The target is a sulfurtransferase from bacteria, and the sequence used may be only one domain of it.

Target sequence: MAILDGGLGKWIAEQRPVESGWPAPPAGHFTARRGGMAVADKQQMLDNLSSRAAQVVDARSISRFTGDDPEPRPGMASGHIPGAVCLPYASLFAHDGTWHDREELRRRFIAAGVDLDRPVITTCGSGVTAADLLFALHLLGKQDVTLYDGSWSEWGADPATPKATGHA

Starting design, a nanobody: QVQLQESGGGLVQAGGSLRLSCAASGSTFSSNAMGWYRQAPGKQRELVAVIMRGRTYYADSVKGRFTISRDNAKNTVYLQMDSLRPEDTAVYYCNAFDLETLRLAYWGQGTQVTVSS

Computed backbone of the complex, before any changes:
Amino acid sequence: MAILDGGLGKWIAEQRPVESGWPAPPAGHFTARRGGMAVADKQQMLDNLSSRAAQVVDARSISRFTGDDPEPRPGMASGHIPGAVCLPYASLFAHDGTWHDREELRRRFIAAGVDLDRPVITTCGSGVTAADLLFALHLLGKQDVTLYDGSWSEWGADPATPKATGHA
Amino acid sequence: QVQLQESGGGLVQAGGSLRLSCAASGSTFSSNAMGWYRQAPGKQRELVAVIMRGRTYYADSVKGRFTISRDNAKNTVYLQMDSLRPEDTAVYYCNAFDLETLRLAYWGQGTQVTVSS
Repeated sequence: MAILDGGLGKWIAEQRPVESGWPAPPAGHFTARRGGMAVADKQQMLDNLSSRAAQVVDARSISRFTGDDPEPRPGMASGHIPGAVCLPYASLFAHDGTWHDREELRRRFIAAGVDLDRPVITTCGSGVTAADLLFALHLLGKQDVTLYDGSWSEWGADPATPKATGHA
Repeated sequence: QVQLQESGGGLVQAGGSLRLSCAASGSTFSSNAMGWYRQAPGKQRELVAVIMRGRTYYADSVKGRFTISRDNAKNTVYLQMDSLRPEDTAVYYCNAFDLETLRLAYWGQGTQVTVSS
């Protein structure tokens, strides 16, 4: 069962998202709150390489993920964070510009190799399109999602971070 | 910070239309994902529609009848509700989610929509 609260994200049950909701604030009340998500820094991402506490999902194109296309900036490595899977940002949308429905989004995450019952970290090139993956997971009702907003701009530019190429 | 104010609710007969508005005040309106949720009496709040960077999402129950849109110049998001049904009766809440941080969500006070049969 999913639990919604005012703190950091909690465990998520597999319920239909439309039937689960957040508590509404009282009338006339305005509250800023976290959407059940956190932001990871580079050290947390390094720790995750060993702990494998979360699955890393990369929103970049497949060719940048595999390293088949070079990065446009000098000094930036090609490839991806080791162990990550790729779900390109563009695959979240139908041809008419709308989001895919929940069943299709679920199918695409699973086809990319994501186990939706485990925590996920989303990432991308510069932090922007990782938010789209995160929001897609939110539409599916998943609450244990973290954003690595430093993304490839940070990871790929650091010679000390490990990199992988290819599909795995 | 962002403050949200809904308007446009009311009583309407089945088959009718309403247009909800949500005026946002604060910075960086264009960087937010904006949405509408609704809560019927005795039910959990459910997602109705979202617009995020010009792309829209609709719950199956409203697809084809509701249209979400956004006017960045007016800092306002709209929900056009056509072919209304008694099942659409609920308090409708505007929501903003900051795409830069993904740590903050903002909610309006809600506006009542009542669809009579």

Structures and changes in binding alike were computed with a structure prediction model, not measured in the lab. Residues are numbered sequentially along each chain.

Step 1 combined two mutations in the nanobody, R53→T in CDR2 and A105→S in CDR3. In the starting design, R53 formed a salt bridge with the target's D132, on a helix, while A105 had no steady contact with the target. The pair was predicted to be strongly damaging, and the starting design remained the working design. The model gave no reliable placement for the variant, so its new contacts cannot be read. Threonine is short and uncharged and cannot replace the salt bridge, which may explain the loss, although the two mutations were not separated.

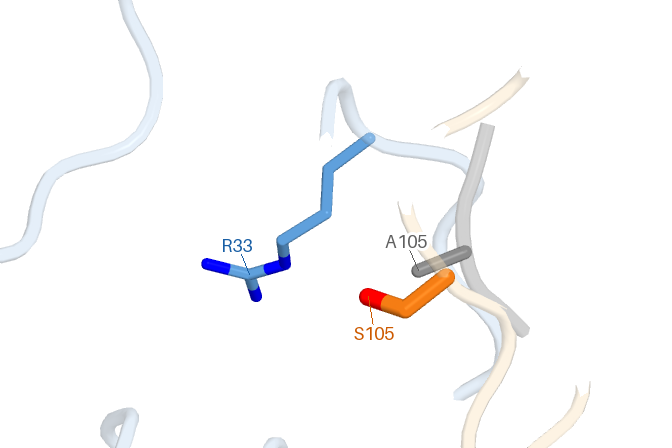
Close-up of A105→S, with the variant laid onto the earlier design's pose; the old side chain is gray, the new one orange, and the target's R33 blue. These views use one predicted model apiece and draw its polar contacts as dashes; some don't hold up in repeat predictions, and the text doesn't count them.

Step 2 paired L102→D with Y106→F, both in CDR3. L102 packed against the target's helix residue L134, and Y106 made no steady contact. By the score the double mutant was inferior, and neither mutation was kept. Its pose was again too uncertain for contacts to be read. A plausible reason is that aspartate puts a negative charge where a greasy side chain had met a greasy leucine, but the part played by Y106→F is unknown.

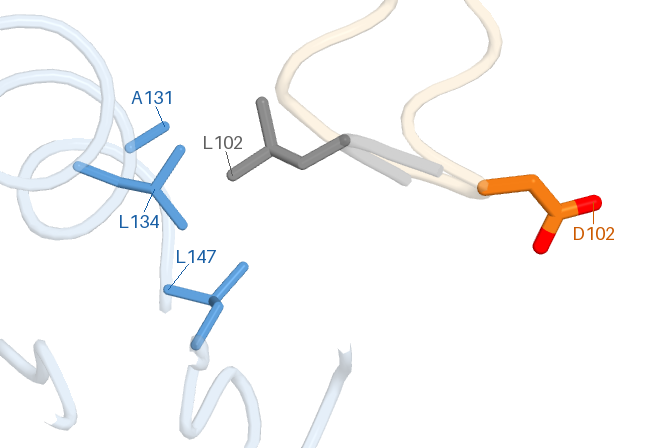
Close-up of L102→D, with the variant laid onto the earlier design's pose, near the target's A131, L134 and L147.

Step 3 brought together R53→L and T56→H, both in CDR2. R53 held its salt bridge with the target's D132, and T56 shared a backbone-to-backbone hydrogen bond with W99, on a target loop. Predicted binding was greatly reduced, and the working design stayed as it was. No dependable pose emerged here either. Leucine, like threonine in step 1, has no charge to offer D132, which is consistent with the drop; what histidine did at position 56 cannot be told from this pair.

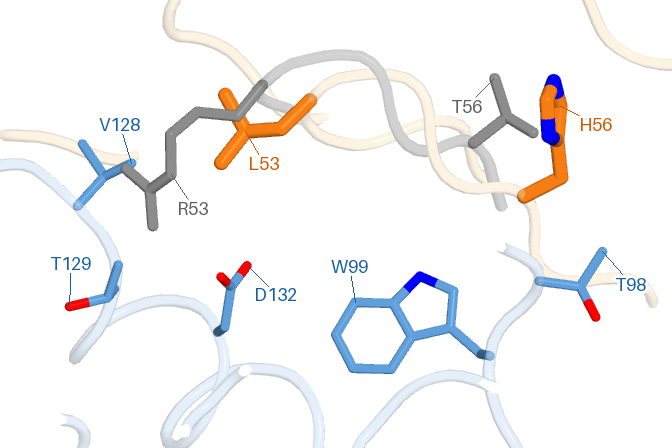
Close-up of R53→L and T56→H, with the target's T98, W99, V128, T129 and D132.

Step 4 was a single mutation, T56→P, at the CDR2 position whose backbone was bonded to the target's W99. The variant scored above the working design and replaced it. P56 kept the backbone hydrogen bond and added packing against the target's T98, while the neighboring R55 gained a backbone hydrogen bond to W99. The binder also shifted somewhat on the target. Proline's compact nonpolar ring probably suits this spot, where the added contact came without losing the old one.

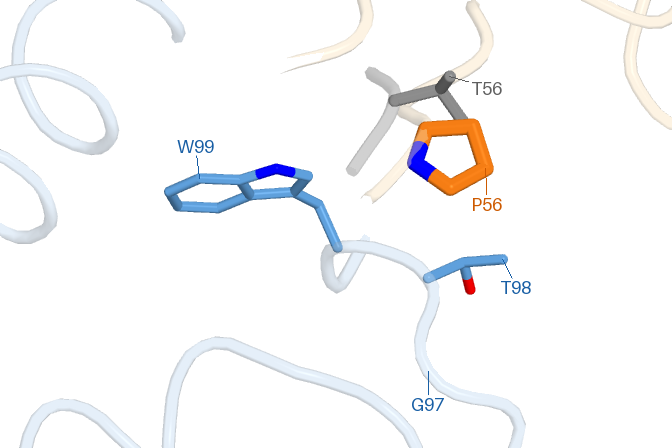
Close-up of T56→P, with the target's G97, T98 and W99.

Step 5 changed Y57→Q, also in CDR2. Y57 packed on the target's W99, D101 and L139 and formed a hydrogen bond to R102. The mutation was predicted to be harmful, so Y57 was retained. Q57 still packed on W99 and found a hydrogen bond to the backbone of the target's H100, but the contacts with D101, R102 and L139 were gone. The likely cause is the loss of a broad aromatic ring that could cover several target residues at once.

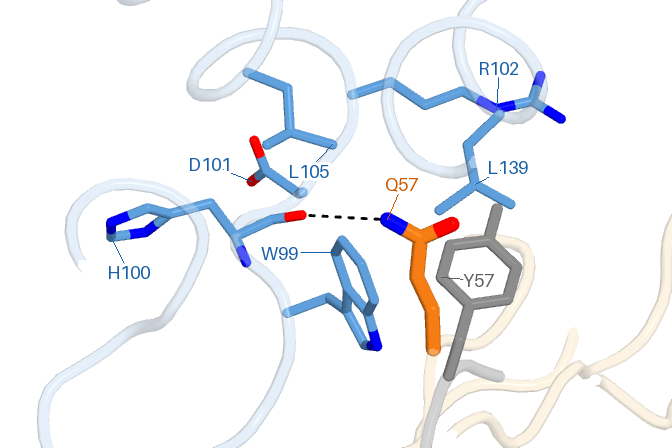
Close-up of Y57→Q, with the target's W99, H100, D101, R102, L105 and L139.

Step 6 joined Y57→R to R103→Y, the latter in CDR3. Y57 had the contacts just described, and the binder's R103 packed on the target's R33. The combination scored below the working design and was not carried forward. R57 kept only the packing on W99, and Y103 had no more than a marginal contact with the target's G35. As with glutamine, a side chain without an aromatic ring gave up much of what Y57 had covered, though the change at 103 may have contributed.

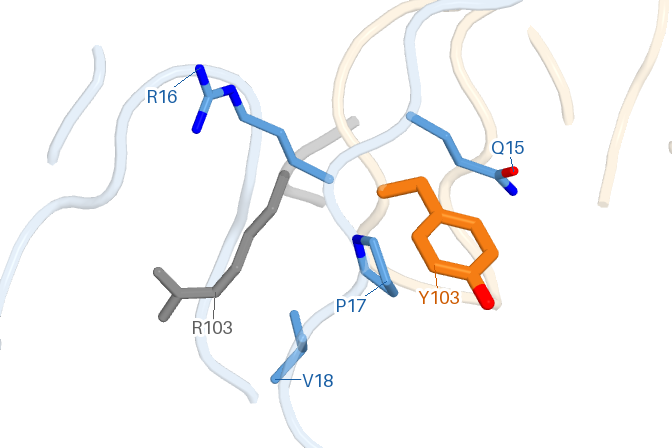
Close-up of R103→Y, with the old binder laid onto the new pose, near the target's Q15, R16, P17 and V18.

Step 7 introduced E100→R and A105→S, both in CDR3. Neither E100 nor A105 had a steady contact with the target. Predicted binding was improved, and both mutations entered the working design. R100 formed a salt bridge with the target's D149 and packed on L147, while S105 lay only at the edge of contact with F30 and T31. The binder's L102 lost its packing on V39 as the pose moved. Placing a positive charge beside the negative D149 is the likelier source of the gain, but the serine was not tested alone.

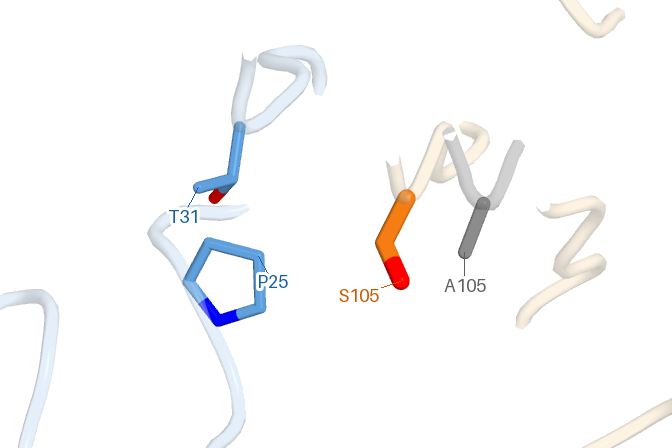
Close-up of A105→S, with the target's P25 and T31.

Step 8 was M52→F in CDR2. M52 packed on four target residues: W99 in a loop, and A131, D132 and F135 on a helix. The mutation was predicted to be advantageous, and F52 was carried forward. F52 kept W99, A131 and F135 but not D132. Elsewhere, Y57 packed on D101 and R102, R100 gained a hydrogen bond to the backbone of G127, and L102 lost its packing on L134. An aromatic ring probably fits well between W99 and F135, which are aromatic themselves.

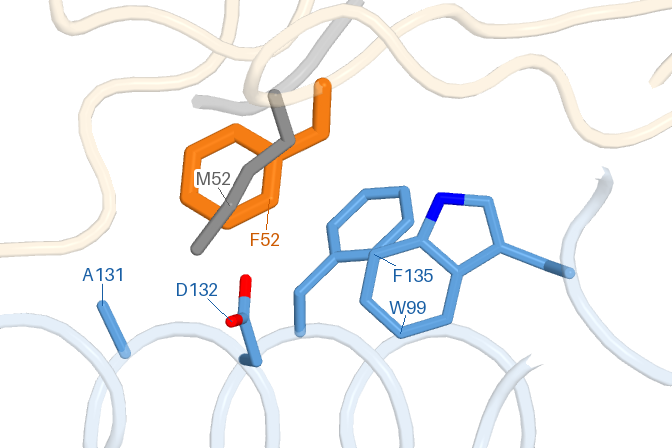
Close-up of M52→F, with the target's W99, A131, D132 and F135.

Step 9 tested the same position with F52→V. F52 packed on the target's W99, A131 and F135. The variant was inferior by the score, and F52 stayed. V52 still met W99 and F135 but lost A131. Three neighbors also lost contacts: A33 with F135, R55 with W99, and Y57 with D101; only L102 gained one, with L134. Valine is smaller and not aromatic, so it probably fills the site less well.

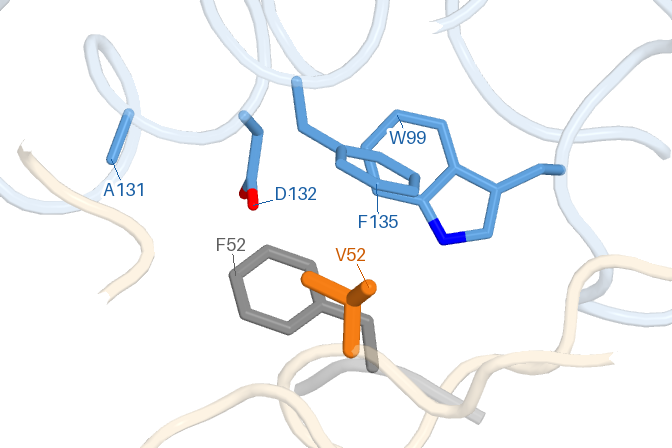
Close-up of F52→V, with the target's W99, A131, D132 and F135.

Step 10 combined P56→L in CDR2 with S105→A in CDR3. P56 packed on the target's T98 and shared the backbone hydrogen bond with W99; S105 now packed on the target's L4. The pair was predicted to be severely damaging, and both P56 and S105 were kept. L56 retained the backbone bond but not T98, and A105 touched nothing steadily. Hydrogen bonds from R55 to W99 and from R100 to G127 disappeared too, as did packing of L99 on L134. The lost contacts fit the result, but cannot assign it to either mutation.

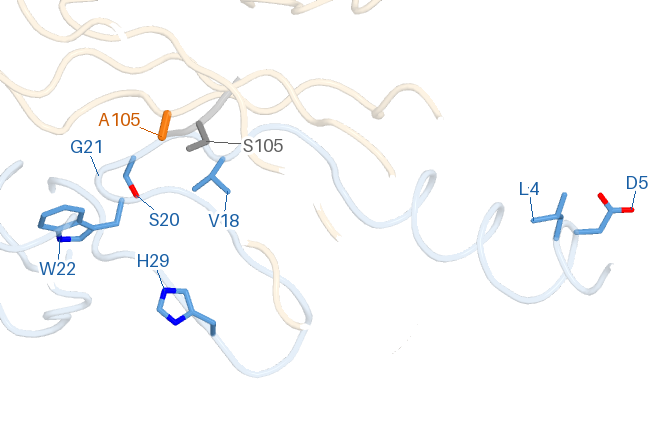
Close-up of S105→A, with the target's L4, D5, V18, S20, G21, W22 and H29.

Step 11 placed R53→Y in CDR2 alongside F97→K in CDR3. R53 packed on the target's D132 and held the salt bridge with it, while F97 packed on H138, on a helix. Predicted binding was reduced, and the working design was left unchanged. Y53 had no steady contact, and K97 only grazed H138. F52 picked up D132, but A33 lost F135 and Y57 lost D101 and R102. The missing positive charge opposite D132 is a likely contributor, as in the earlier changes at 53.

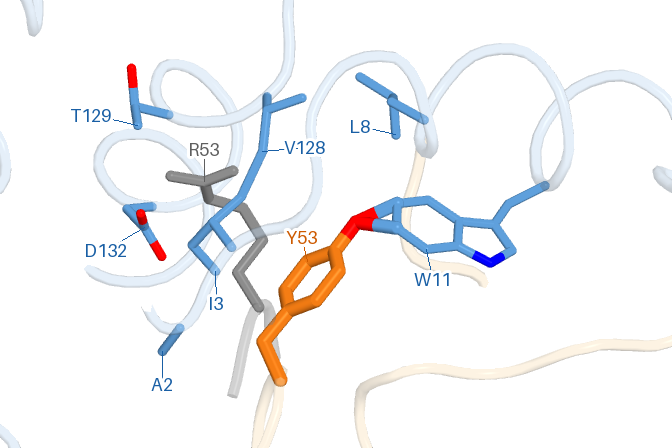
Close-up of R53→Y, with the target's A2, I3, L8, W11, V128, T129 and D132.

Step 12 coupled A33→V, in CDR1, with F52→V, in CDR2. A33 packed on the target's F135, and F52 on W99, A131 and F135. The double mutant scored below the working design, which was retained. V33 kept F135, while V52 again lost A131. L99 gained packing on A131, but contacts of R53 with D132, R55 with W99 and F97 with H138 were lost. The outcome matches that of F52→V alone, so the smaller side chain at 52 may be the main problem; the effect of V33 remains open.

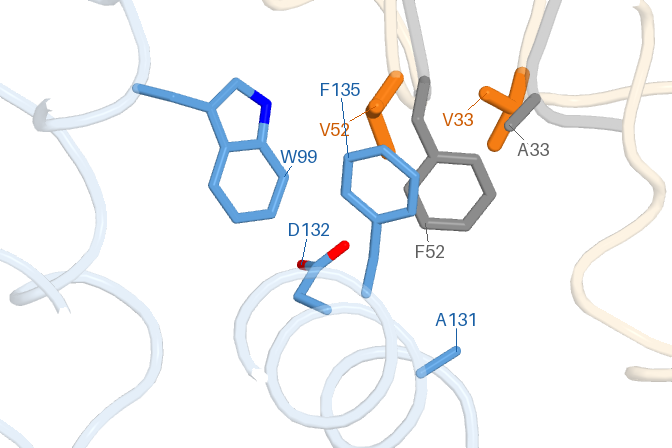
Close-up of A33→V and F52→V, with the target's W99, A131, D132 and F135.

Step 13 made A33→P in CDR1 and F97→Y in CDR3. A33 packed on the target's F135 and F97 on its H138. The pair was superior by the score, and both mutations were carried forward. P33 still packed on F135 and Y97 on H138, with a shift in the pose. These contacts are essentially those of the old residues, so they do not explain the gain or show which mutation brought it.

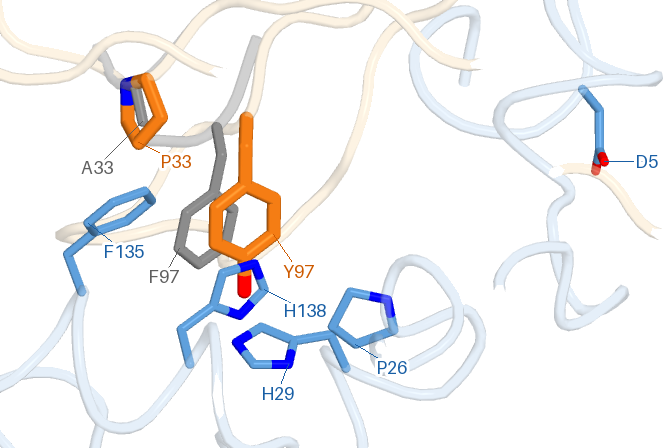
Close-up of A33→P and F97→Y, with the target's D5, P26, H29, F135 and H138.

Step 14 returned to CDR2 with Y57→T. Y57 packed on the target's W99, D101 and L139. The mutation was predicted to be very harmful, and Y57 remained in place. T57 kept W99 alone, and R100 lost its hydrogen bond to the backbone of G127. Q44 gained packing on V18, and the binder's D60 no longer sat near the like-charged D101, yet neither change made up for the loss. Threonine is probably too small to cover the surface that tyrosine did.

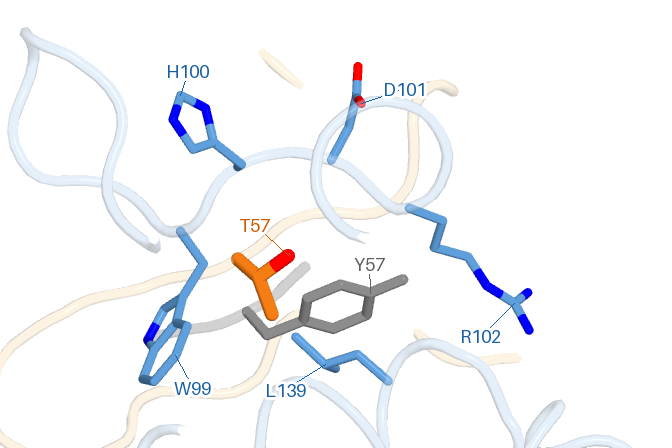
Close-up of Y57→T, with the target's W99, H100, D101, R102 and L139.

Step 15 paired F52→M with R53→H, neighbors in CDR2. F52 packed on the target's W99, A131 and F135, and R53 formed its salt bridge with D132. Predicted binding fell sharply, and neither mutation was adopted. M52 touched all three of those residues plus D132, and H53 made a hydrogen bond to D132. Y97 also gained one to H138, but R55 lost W99, and R100 and R103 lost their bonds to the backbones of G127 and A38. A hydrogen bond from histidine may be a weak substitute for arginine's full charge.

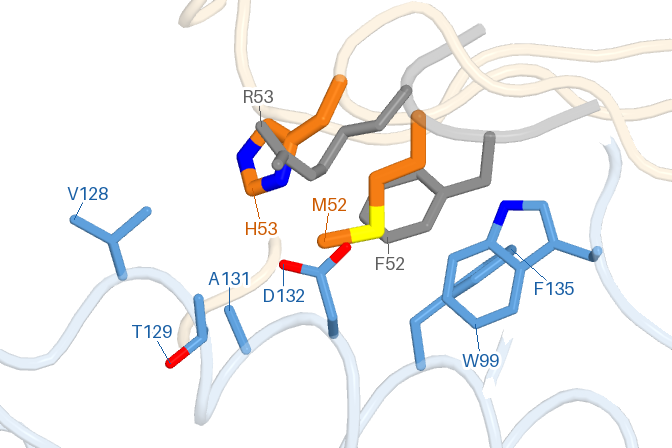
Close-up of F52→M and R53→H, with the target's W99, V128, T129, A131, D132 and F135.

Step 16 combined P33→L in CDR1 with R55→P in CDR2. P33 packed on the target's F135. R55 packed on F93 and W99, reached the backbone of G97 with a side-chain hydrogen bond, and made a backbone hydrogen bond to W99. The pair was far inferior by the score, and the working design was kept. The model offered no trustworthy pose, so the new contacts are unknown. Proline lacks arginine's long, polar side chain and could not replace its bond to G97, though leucine at 33 may also have done harm.

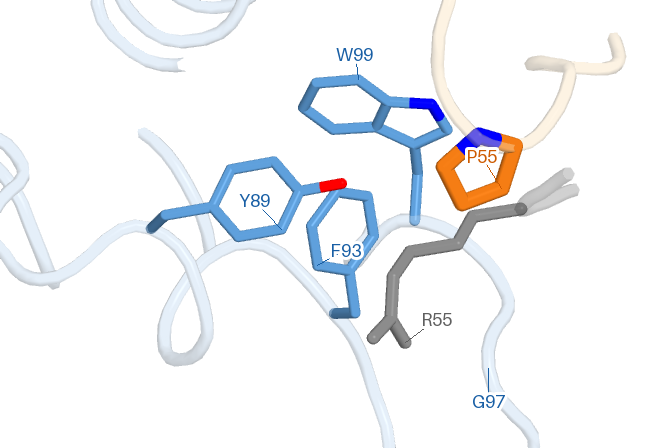
Close-up of R55→P, with the target's Y89, F93, G97 and W99.

The best design of the series was the one reached at step 13, which carries A33→P, M52→F, T56→P, F97→Y, E100→R and A105→S. Its predicted binding was far better than that of the starting design, and its modelled interface was confident.

Best design: QVQLQESGGGLVQAGGSLRLSCAASGSTFSSNPMGWYRQAPGKQRELVAVIFRGRPYYADSVKGRFTISRDNAKNTVYLQMDSLRPEDTAVYYCNAYDLRTLRLSYWGQGTQVTVSS

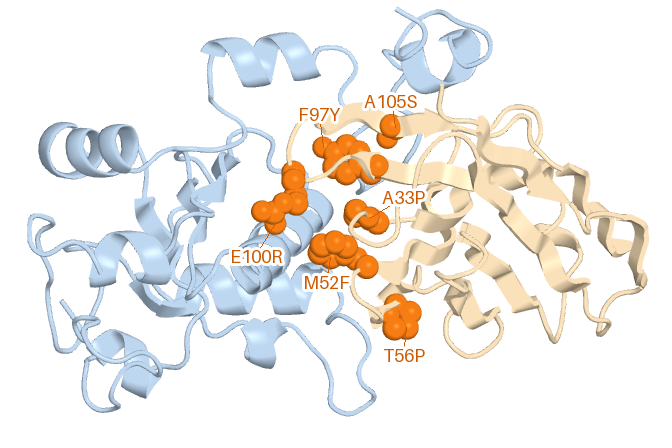
The whole final complex, with the target in pale blue, the binder in pale orange, and the side chains that differ from the start as orange spheres.

Taken together, the predictions favor a binder that centers CDR2 on the target's W99 and the helix carrying D132 and F135. Position 52 wants a large aromatic side chain: phenylalanine scored above methionine, and valine fell short. Position 57 wants tyrosine, since glutamine and threonine alone were both worse, and arginine was worse in a pair. Position 53 appears to need arginine for D132; threonine, leucine, tyrosine and histidine all accompanied losses, though always beside a second mutation. At 56, proline was helpful on its own, while histidine and leucine appeared only in losing pairs. R55 is best left alone, given its several contacts and the poor result when it was replaced, again in a pair.

In CDR3, a positive charge at 100 is favored opposite D149, and an aromatic side chain at 97 seems to suit H138, while lysine there came with a loss. Proline at 33 arrived in a winning pair, whereas valine and leucine appeared only in losing ones. What to avoid, on these predictions, is removing the positive charge facing D132, shrinking the side chains at 52 and 57, and, more tentatively, placing a negative charge at 102 near L134. The serine at 105 has no clear value of its own, because it was never tested alone.